Substitutions in an antibody Fv modelled against Mediator subunit 15

A leucine on a helix of Mediator of RNA polymerase II transcription subunit 15, from Cucujiformia, lies where the heavy and light chains of the starting Fv meet their target. Every structure and outcome described here is a computational prediction, and none has been measured.

Target sequence: MADYSWRTRTFRQSIVGKIGEAVRKSGMRTPKNSKEMEKHIFQQAKNQEEYLILVARLIIHIRDMRSRL

Starting Fv: VH: EVQLVESGGGLVQPGGSLRLSCAASGFSLDDYIIHWVRQAPGKGLEWVAAILAILDTTYYADSVKGRFTISADTSKNTAYLQMNSLRAEDTAVYYCSRYDPLTGTTVWGQGTLVTVSS VL: DIQMTQSPSSLSASVGDRVTITCRASQDIGNNLAWYQQKPGKAPKLLIYSADTLHSGVPSRFSGSRSGTDFTLTISSLQPEDFATYYCQQNKLLRITFGQGTKVEIK

This is the structural model for those sequences.
């Protein structure tokens, strides 16, 4: 059976939290809040692996934007 | 400079255990995905496991699930592959590889040989 | 899983020849494809990432292209140091996968 744990409210909220932490530490002002950013990724991802790599790209991108400014 | 150094390979009997280390320098493991990839003698590259430390997440190839455990100690900037219940088909050179999800680039270590034989 | 079908499995060519190696992905992976060169006893070396972007320090005779799920590595003028095995690799998913490899032999 495919792993659906990534679709649970608890798991998704933990991811929202990790995105939020990255945003706060970066000092970046974003037009979307962390929940909206996670929701966009969740809707695009077809499976857990795609979801996780998209989240990682987002978090690392947010962390990297501070160093570019 | 960015560098990965594998260690811990060797000769082990079937059913035995080994722990491989991947020591990273020049970057933080937290900012990247770490893969273990293996190559049996004369064969192609086979993915084994991944750790995404930033999300506390691990993934395994079906051939090693339940037997191998990937982990990271960020204070030592080192990833590990604990290999249990080793089989002859696990004989390979084991590489660790750093994947940058922003750029799609990789950096590889030189590999460590694991031989599983009676 | 995403399967990567690489061809040919081996080829022989002369110095100066144009060499083409192909990979097909079993599903859409966008540009999430890398090409590696591996010489005997050495770790794989990244040549091309994002399907068509040349990695730093890689000679310009190497190039990559994409048409849908078909990907091509081209060596415009084969050199003696290009004797190696080449692999494609998808990284759309965390469960990355490799083509079976293409061994390039110099005549």
């Amino acid at each position: 059976m495919a792993d659906y744990s990534w679709r649970t409210r608890t798991f998704r909220q933990s991811i929202v939290g990790k995105i939020g932490e990255a945003v706060r530490k970066s000092g970046m002002r974003t037009p979307k809040n962390s929940k909206e950013m996670e929701k966009h990724i969740f809707q695009q991802a077809k499976n857990q692996e795609e979801y996780l790599i998209l989240v990682a790209r987002l978090i690392i991108h947010i962390r990297d934007m501070r160093s570019r400014l | 400079e960015v560098q990965l150094v594998e260690s811990g390979g060797g000769l082990v009997q079937p059913g035995g255990s080994l722990r491989l280390s991947c020591a990273a320098s020049g970057f933080s493991l937290d900012d990247y995905i770490i893969h273990w990839v293996r190559q049996a003698p004369g064969k192609g590259l086979e993915w084994v496991a991944a750790i995404l430390a930033i999300l506390d997440t691990t993934y395994y190839a079906d051939s090693v699930k339940g037997r191998f455990t990937i982990s990271a100690d960020t204070s030592k900037n080192t990833a590990y592959l604990q290999m249990n219940s080793l089989r002859a088909e696990d004989t390979a050179v084991y590489y660790c590889s750093r994947y940058d999800p922003l750029t799609g680039t990789t950096v590889w270590g030189q590999g460590t040989l694991v031989t599983v034989s009676s | 899983d995403i399967q990567m079908t690489q061809s040919p499995s081996s080829l022989s060519a002369s110095v100066g020849d144009r060499v083409t190696i192909t990979c097909r992905a079993s599903q859409d992976i966008g540009n999430n494809l890398a090409w590696y060169q591996q010489k005997p006893g050495k770790a794989p070396k990244l040549l091309i990432y994002s399907a068509d972007t040349l990695h730093s320090g890689v000679p310009s005779r190497f190039s990559g292209s994409r048409s849908g799920t078909d990907f091509t590595l081209t060596i415009s003028s084969l050199q003696p140091e290009d004797f190696a095995t080449y692999y494609c690799q998808q990284n759309k998913l965390l469960r990355i996968t490799f083509g079976q490899g293409t061994k390039v032999e110099i005549k």

Numbering is sequential along each chain. That leucine, target Leu52, forms a hydrophobic strip with Ile53, Val55, Ala56, Ile59 and Ile60, bordered by charged side chains. Each variant is compared with the parent sequence, meaning the best design so far.

The first variant carries heavy L52Q and is predicted to bind far more loosely than the parent sequence. Heavy Leu52, in CDR-H2, rests against target Leu52 and Ala56. The variant cannot be placed reliably, but a polar amide plausibly suits this nonpolar surface poorly.

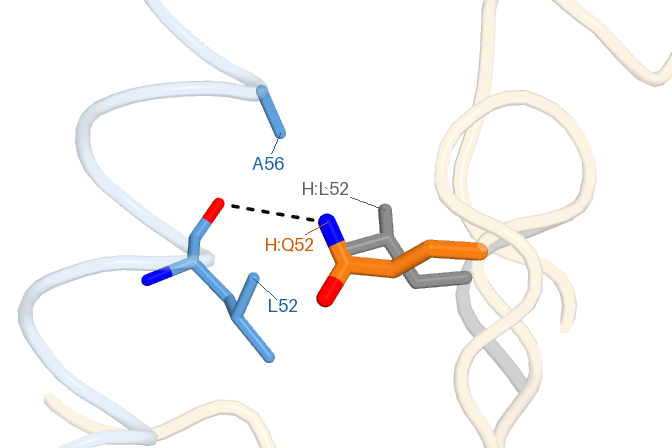
Heavy L52Q beside target Leu52 and Ala56, with the old side chain gray, the new one orange and target residues blue. Each close-up shows one of several predicted models, with close polar atoms joined by dashes; the text goes by what most predictions agree on, which may be fewer bonds.

If we introduce heavy L102R, predicted binding holds steady, and the parent sequence stays. In CDR-H3, leucine contacts target Ile60, His61 and Asp64, whereas arginine lies against Arg57 and Ile60 and forms a salt bridge with Asp64. Lost packing, including that of heavy Leu52 on target Ala56, may offset the new charge pair.

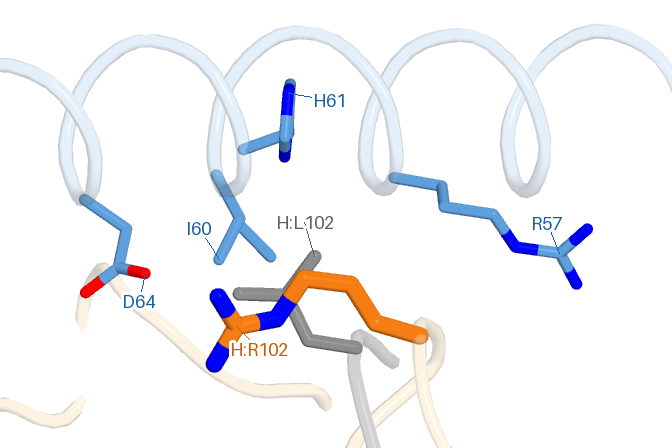
Heavy L102R with target Arg57, Ile60, His61 and Asp64.

In silico, affinity declines sharply with heavy I54D and Y59A plus light N32Q and L94A. In the parent sequence, heavy Ile54 meets target Ile59 and Arg63, heavy Tyr59 and light Leu94 both touch target Leu52, and light Asn32 is peripheral. No dependable complex emerges. Removing so much nonpolar surface is a likely cause, though no single substitution can be blamed.

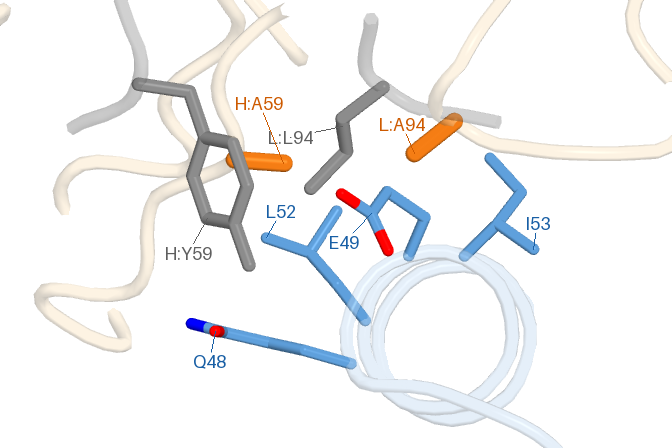
Light L94A and heavy Y59A with target Gln48, Glu49, Leu52 and Ile53.

Heavy T57V, Y99W and L102M are evaluated with light R95K, giving a predicted binder about as tight as the parent sequence, which is retained. Heavy Val57 still meets target Leu52, and heavy Met102 covers target Arg57, Ile60 and His61, while heavy Trp99 finds no lasting contact. Light Lys95 keeps the backbone hydrogen bond to target Glu49 without the salt bridge, suggesting that the bridge is dispensable here.

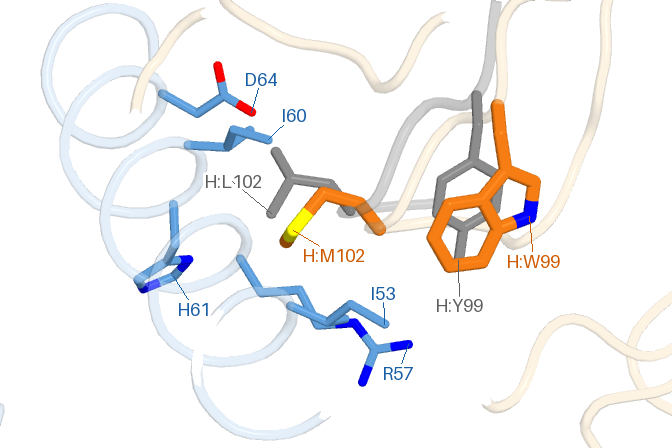
Heavy L102M and Y99W with target Ile53, Arg57, Ile60, His61 and Asp64.

If we combine heavy D56H with L102R, modelled binding is again level, and neither is kept. Histidine gives up the aspartate's salt bridge to target Lys18, while arginine gains one to target Asp64. Since L102R alone is neutral, the Lys18 pairing appears to contribute little.

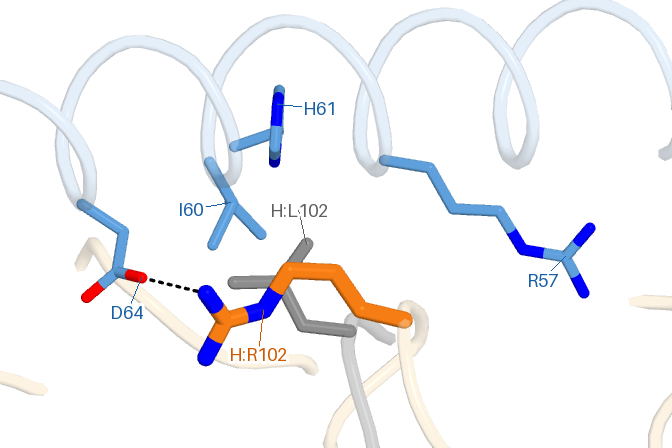
Heavy L102R among target Arg57, Ile60, His61 and Asp64.

The computed affinity of heavy T57P falls below that of the parent sequence. Proline preserves the contact with target Leu52, but heavy Asp56 loses its salt bridge to target Lys18, and light Arg95 its backbone hydrogen bond to target Glu49. Its constrained backbone may reshape CDR-H2 and shift the fit.

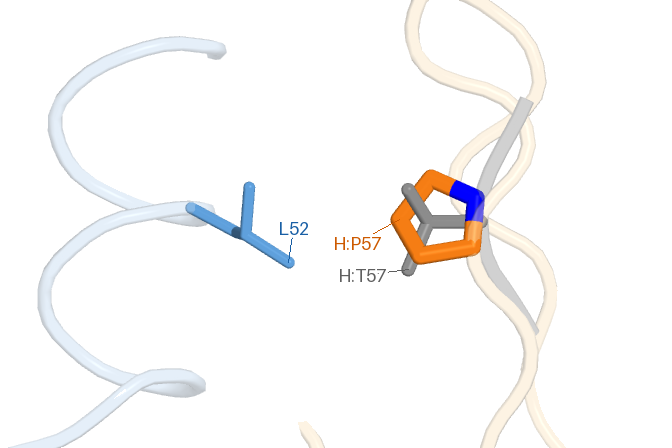
Heavy T57P beside target Leu52.

Heavy L52F and Y59R together give a binder predicted to be looser. Heavy Phe52 touches target Ala56 but no longer target Leu52. Heavy Arg59 pairs with target Glu49, giving up the tyrosine's contacts with target Gln48 and Leu52. Heavy Leu55 and Thr57 also leave that leucine, so the salt bridge seemingly cannot repay the lost packing.

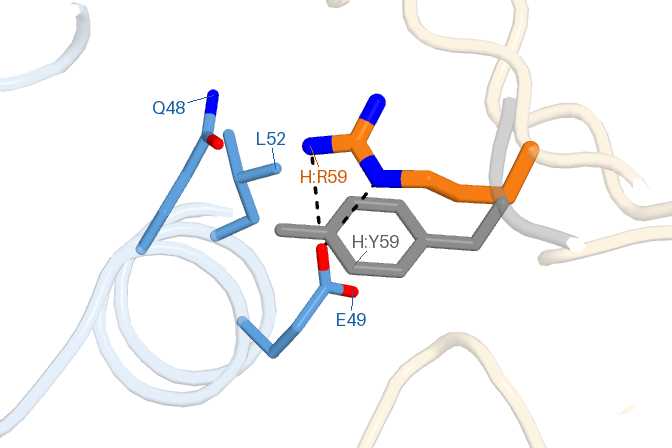
Heavy Y59R with target Gln48, Glu49 and Leu52.

If we introduce heavy L52I, we see tighter predicted binding, and this variant becomes the parent sequence. Isoleucine touches target Leu52 and Ala56 just as leucine does, while heavy Leu55 loses contact with target Leu52. The contacts do not explain the gain, though branching nearer the backbone may fit better.

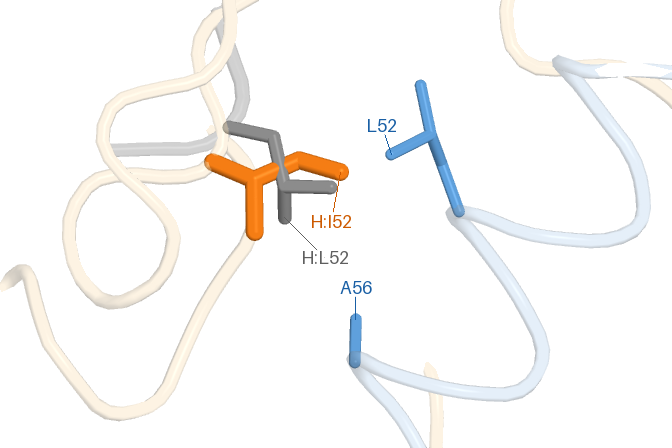
Heavy L52I beside target Leu52 and Ala56.

In silico, affinity drops steeply with heavy I52Y and light L93I. The light substitution preserves contact with target Glu49. Tyrosine keeps target Ala56 but loses target Leu52, and contacts rearrange across CDR-H2 and CDR-H3. As with phenylalanine, the ring may be too bulky, although neither aromatic is tested alone.

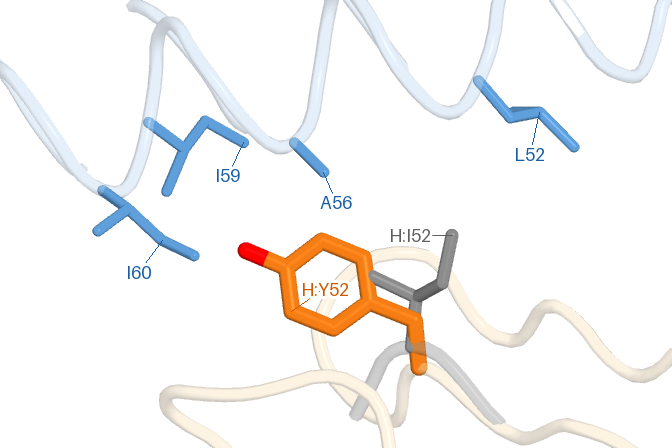
Heavy I52Y with target Leu52, Ala56, Ile59 and Ile60.

Light L94I, evaluated alone, is predicted to bind about as tightly as the parent sequence and is not adopted. It keeps the backbone hydrogen bond to target Glu49 and adds packing against Glu49 and Ile53. Heavy Ile52, however, loses target Leu52 and Ala56, perhaps cancelling the benefit.

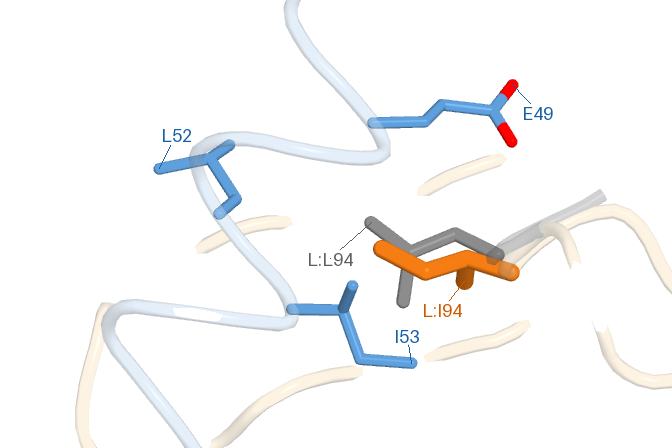
Light L94I with target Glu49, Leu52 and Ile53.

If we introduce heavy D31L and L102T, predicted binding loosens. Heavy Leu31 replaces the CDR-H1 salt bridge to target Arg63 with simple packing, and the shorter heavy Thr102 no longer reaches target Asp64. Heavy Ile52 also parts from target Leu52. Any of these losses could contribute.

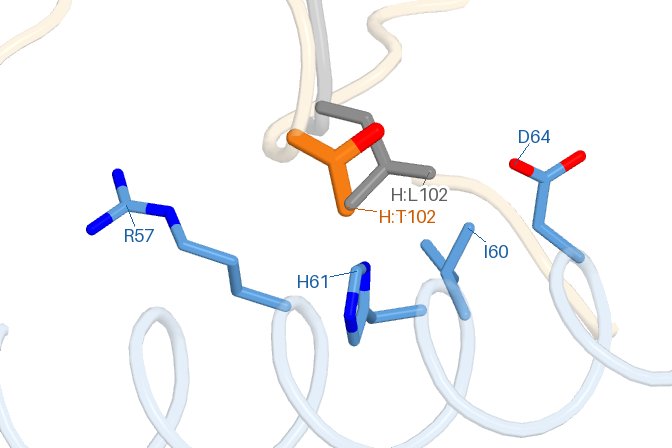
Heavy L102T with target Arg57, Ile60, His61 and Asp64.

Computed affinity declines greatly for heavy I52L and P101I with light H55Q and R95P. No trustworthy arrangement is obtained, so only the old contacts guide us. The variant undoes the favorable isoleucine and replaces the proline lying against target Arg57 and Ile60. Light Pro95 also lacks the amide hydrogen that arginine may donate to target Glu49, while light His55 has no stable target contact to lose.

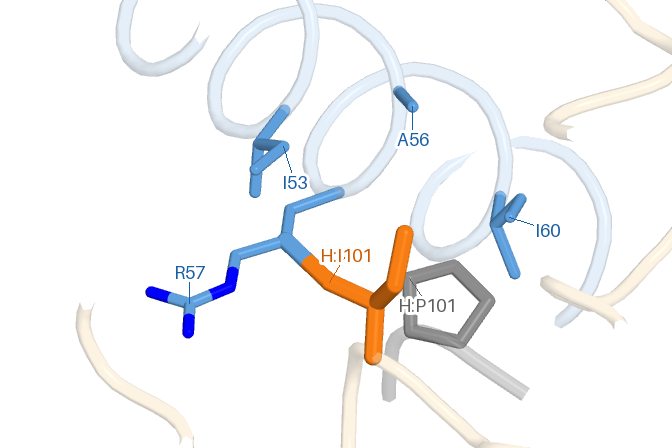
Heavy P101I with target Ile53, Ala56, Arg57 and Ile60.

Heavy D30L, T57Y and L102D, evaluated with light L94V, yield a much looser predicted binder. Heavy Asp102 hydrogen-bonds to target His61 but abandons Arg57 and Ile60 and sits near Asp64, where repulsion is likely. Heavy Tyr57 reaches target Phe11, light Val94 trades its bond to target Glu49 for contact with Ile53, and heavy Leu30 remains marginal. Heavy Ile52 loses its packing too, so charge may be only part of the cause.

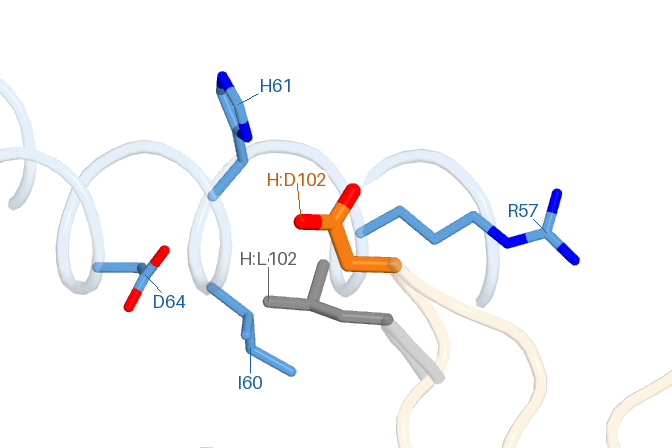
Heavy L102D with target Arg57, Ile60, His61 and Asp64.

If we introduce heavy Y32G and Y59F, modelled binding tightens, and both enter the parent sequence. Heavy position 32 only grazes target Ile60 either way. Heavy Tyr59 by now contacts only target Glu49, whereas phenylalanine spans Gln48, Glu49 and Leu52, and heavy Leu55 regains that leucine. Dropping the hydroxyl may let the ring settle better, though its effect is not isolated.

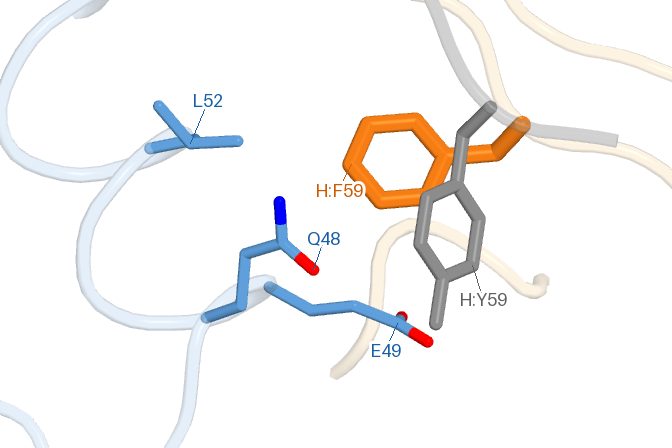
Heavy Y59F with target Gln48, Glu49 and Leu52.

In silico, affinity improves with heavy G32Y and T57A plus light K92I and L94I, and all are carried forward. The restored heavy Tyr32 stays peripheral, and heavy Ala57 only brushes target Leu52. Light Ile92 forfeits a salt bridge to target Glu50, which light Leu93 now touches, while light Ile94 keeps the leucine's contacts. Heavy Leu102 takes over packing against target Arg57 from heavy Pro101. These exchanges offer no clear reason for the gain.

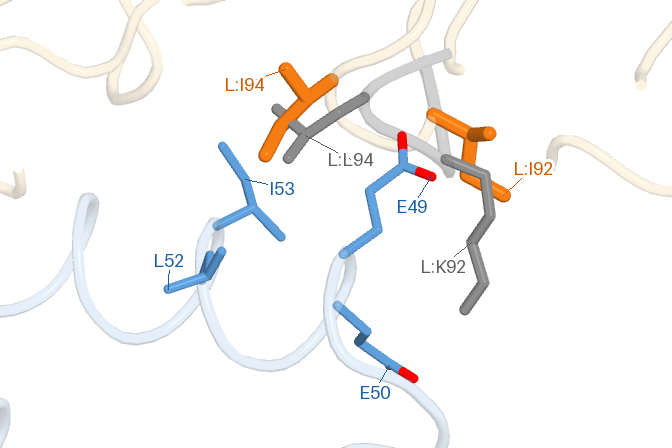
Light L94I and K92I with target Glu49, Glu50, Leu52 and Ile53.

Heavy I54F, L55W and F59Y are evaluated with light I92L, and the result is predicted to bind far more loosely. In the parent sequence, heavy Ile54 and Leu55 together cover target Leu52, Val55, Ala56, Ile59 and Arg63, while light Ile92 is marginal. The variant has no reliable placement. Larger rings may crowd the strip, and the returning hydroxyl at heavy position 59 may also matter.

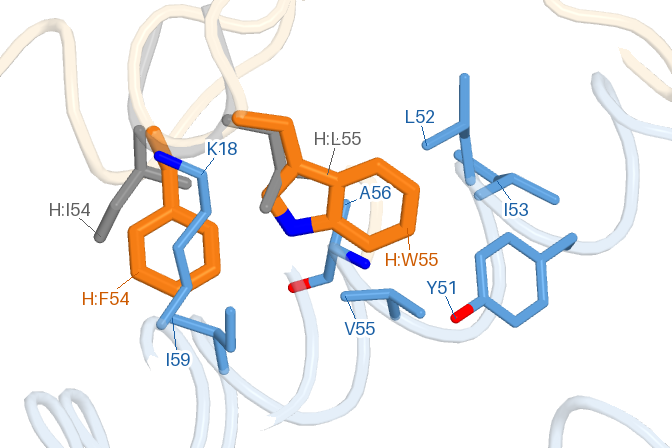
Heavy L55W and I54F, laid onto the pose of the parent sequence, near target Lys18, Leu52, Val55, Ala56 and Ile59.

The best design carries heavy L52I, T57A and Y59F with light K92I and L94I. Its interface is confidently modelled, and it is predicted to bind far better than the starting Fv.

Final Fv: VH: EVQLVESGGGLVQPGGSLRLSCAASGFSLDDYIIHWVRQAPGKGLEWVAAIIAILDATFYADSVKGRFTISADTSKNTAYLQMNSLRAEDTAVYYCSRYDPLTGTTVWGQGTLVTVSS VL: DIQMTQSPSSLSASVGDRVTITCRASQDIGNNLAWYQQKPGKAPKLLIYSADTLHSGVPSRFSGSRSGTDFTLTISSLQPEDFATYYCQQNILIRITFGQGTKVEIK

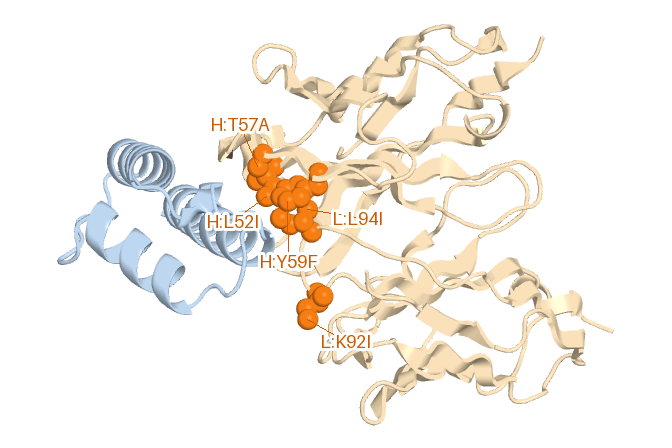
The final complex, with the target pale blue, the binder pale orange and side chains differing from the start as orange spheres.

The predictions favor moderately sized hydrophobic side chains along the target helix. Heavy position 52 does best with isoleucine over target Leu52 and Ala56, supported by aliphatic heavy Ile54 and Leu55 and the ring of heavy Phe59. Heavy Pro101 and Leu102 cover target Ile60, with arginine, and apparently methionine, tolerated in place of the leucine. At the ends of the site, heavy Asp31 pairs with target Arg63, and the backbones of light Ile94 and Arg95 bond to target Glu49. Added salt bridges bring no evident gain. The predictions disfavor glutamine at heavy 52 and proline at heavy 57. Less certainly, because the evidence comes from combined substitutions, they also disfavor aromatic bulk at heavy 52, 54 and 55 and a negative charge beside target Asp64.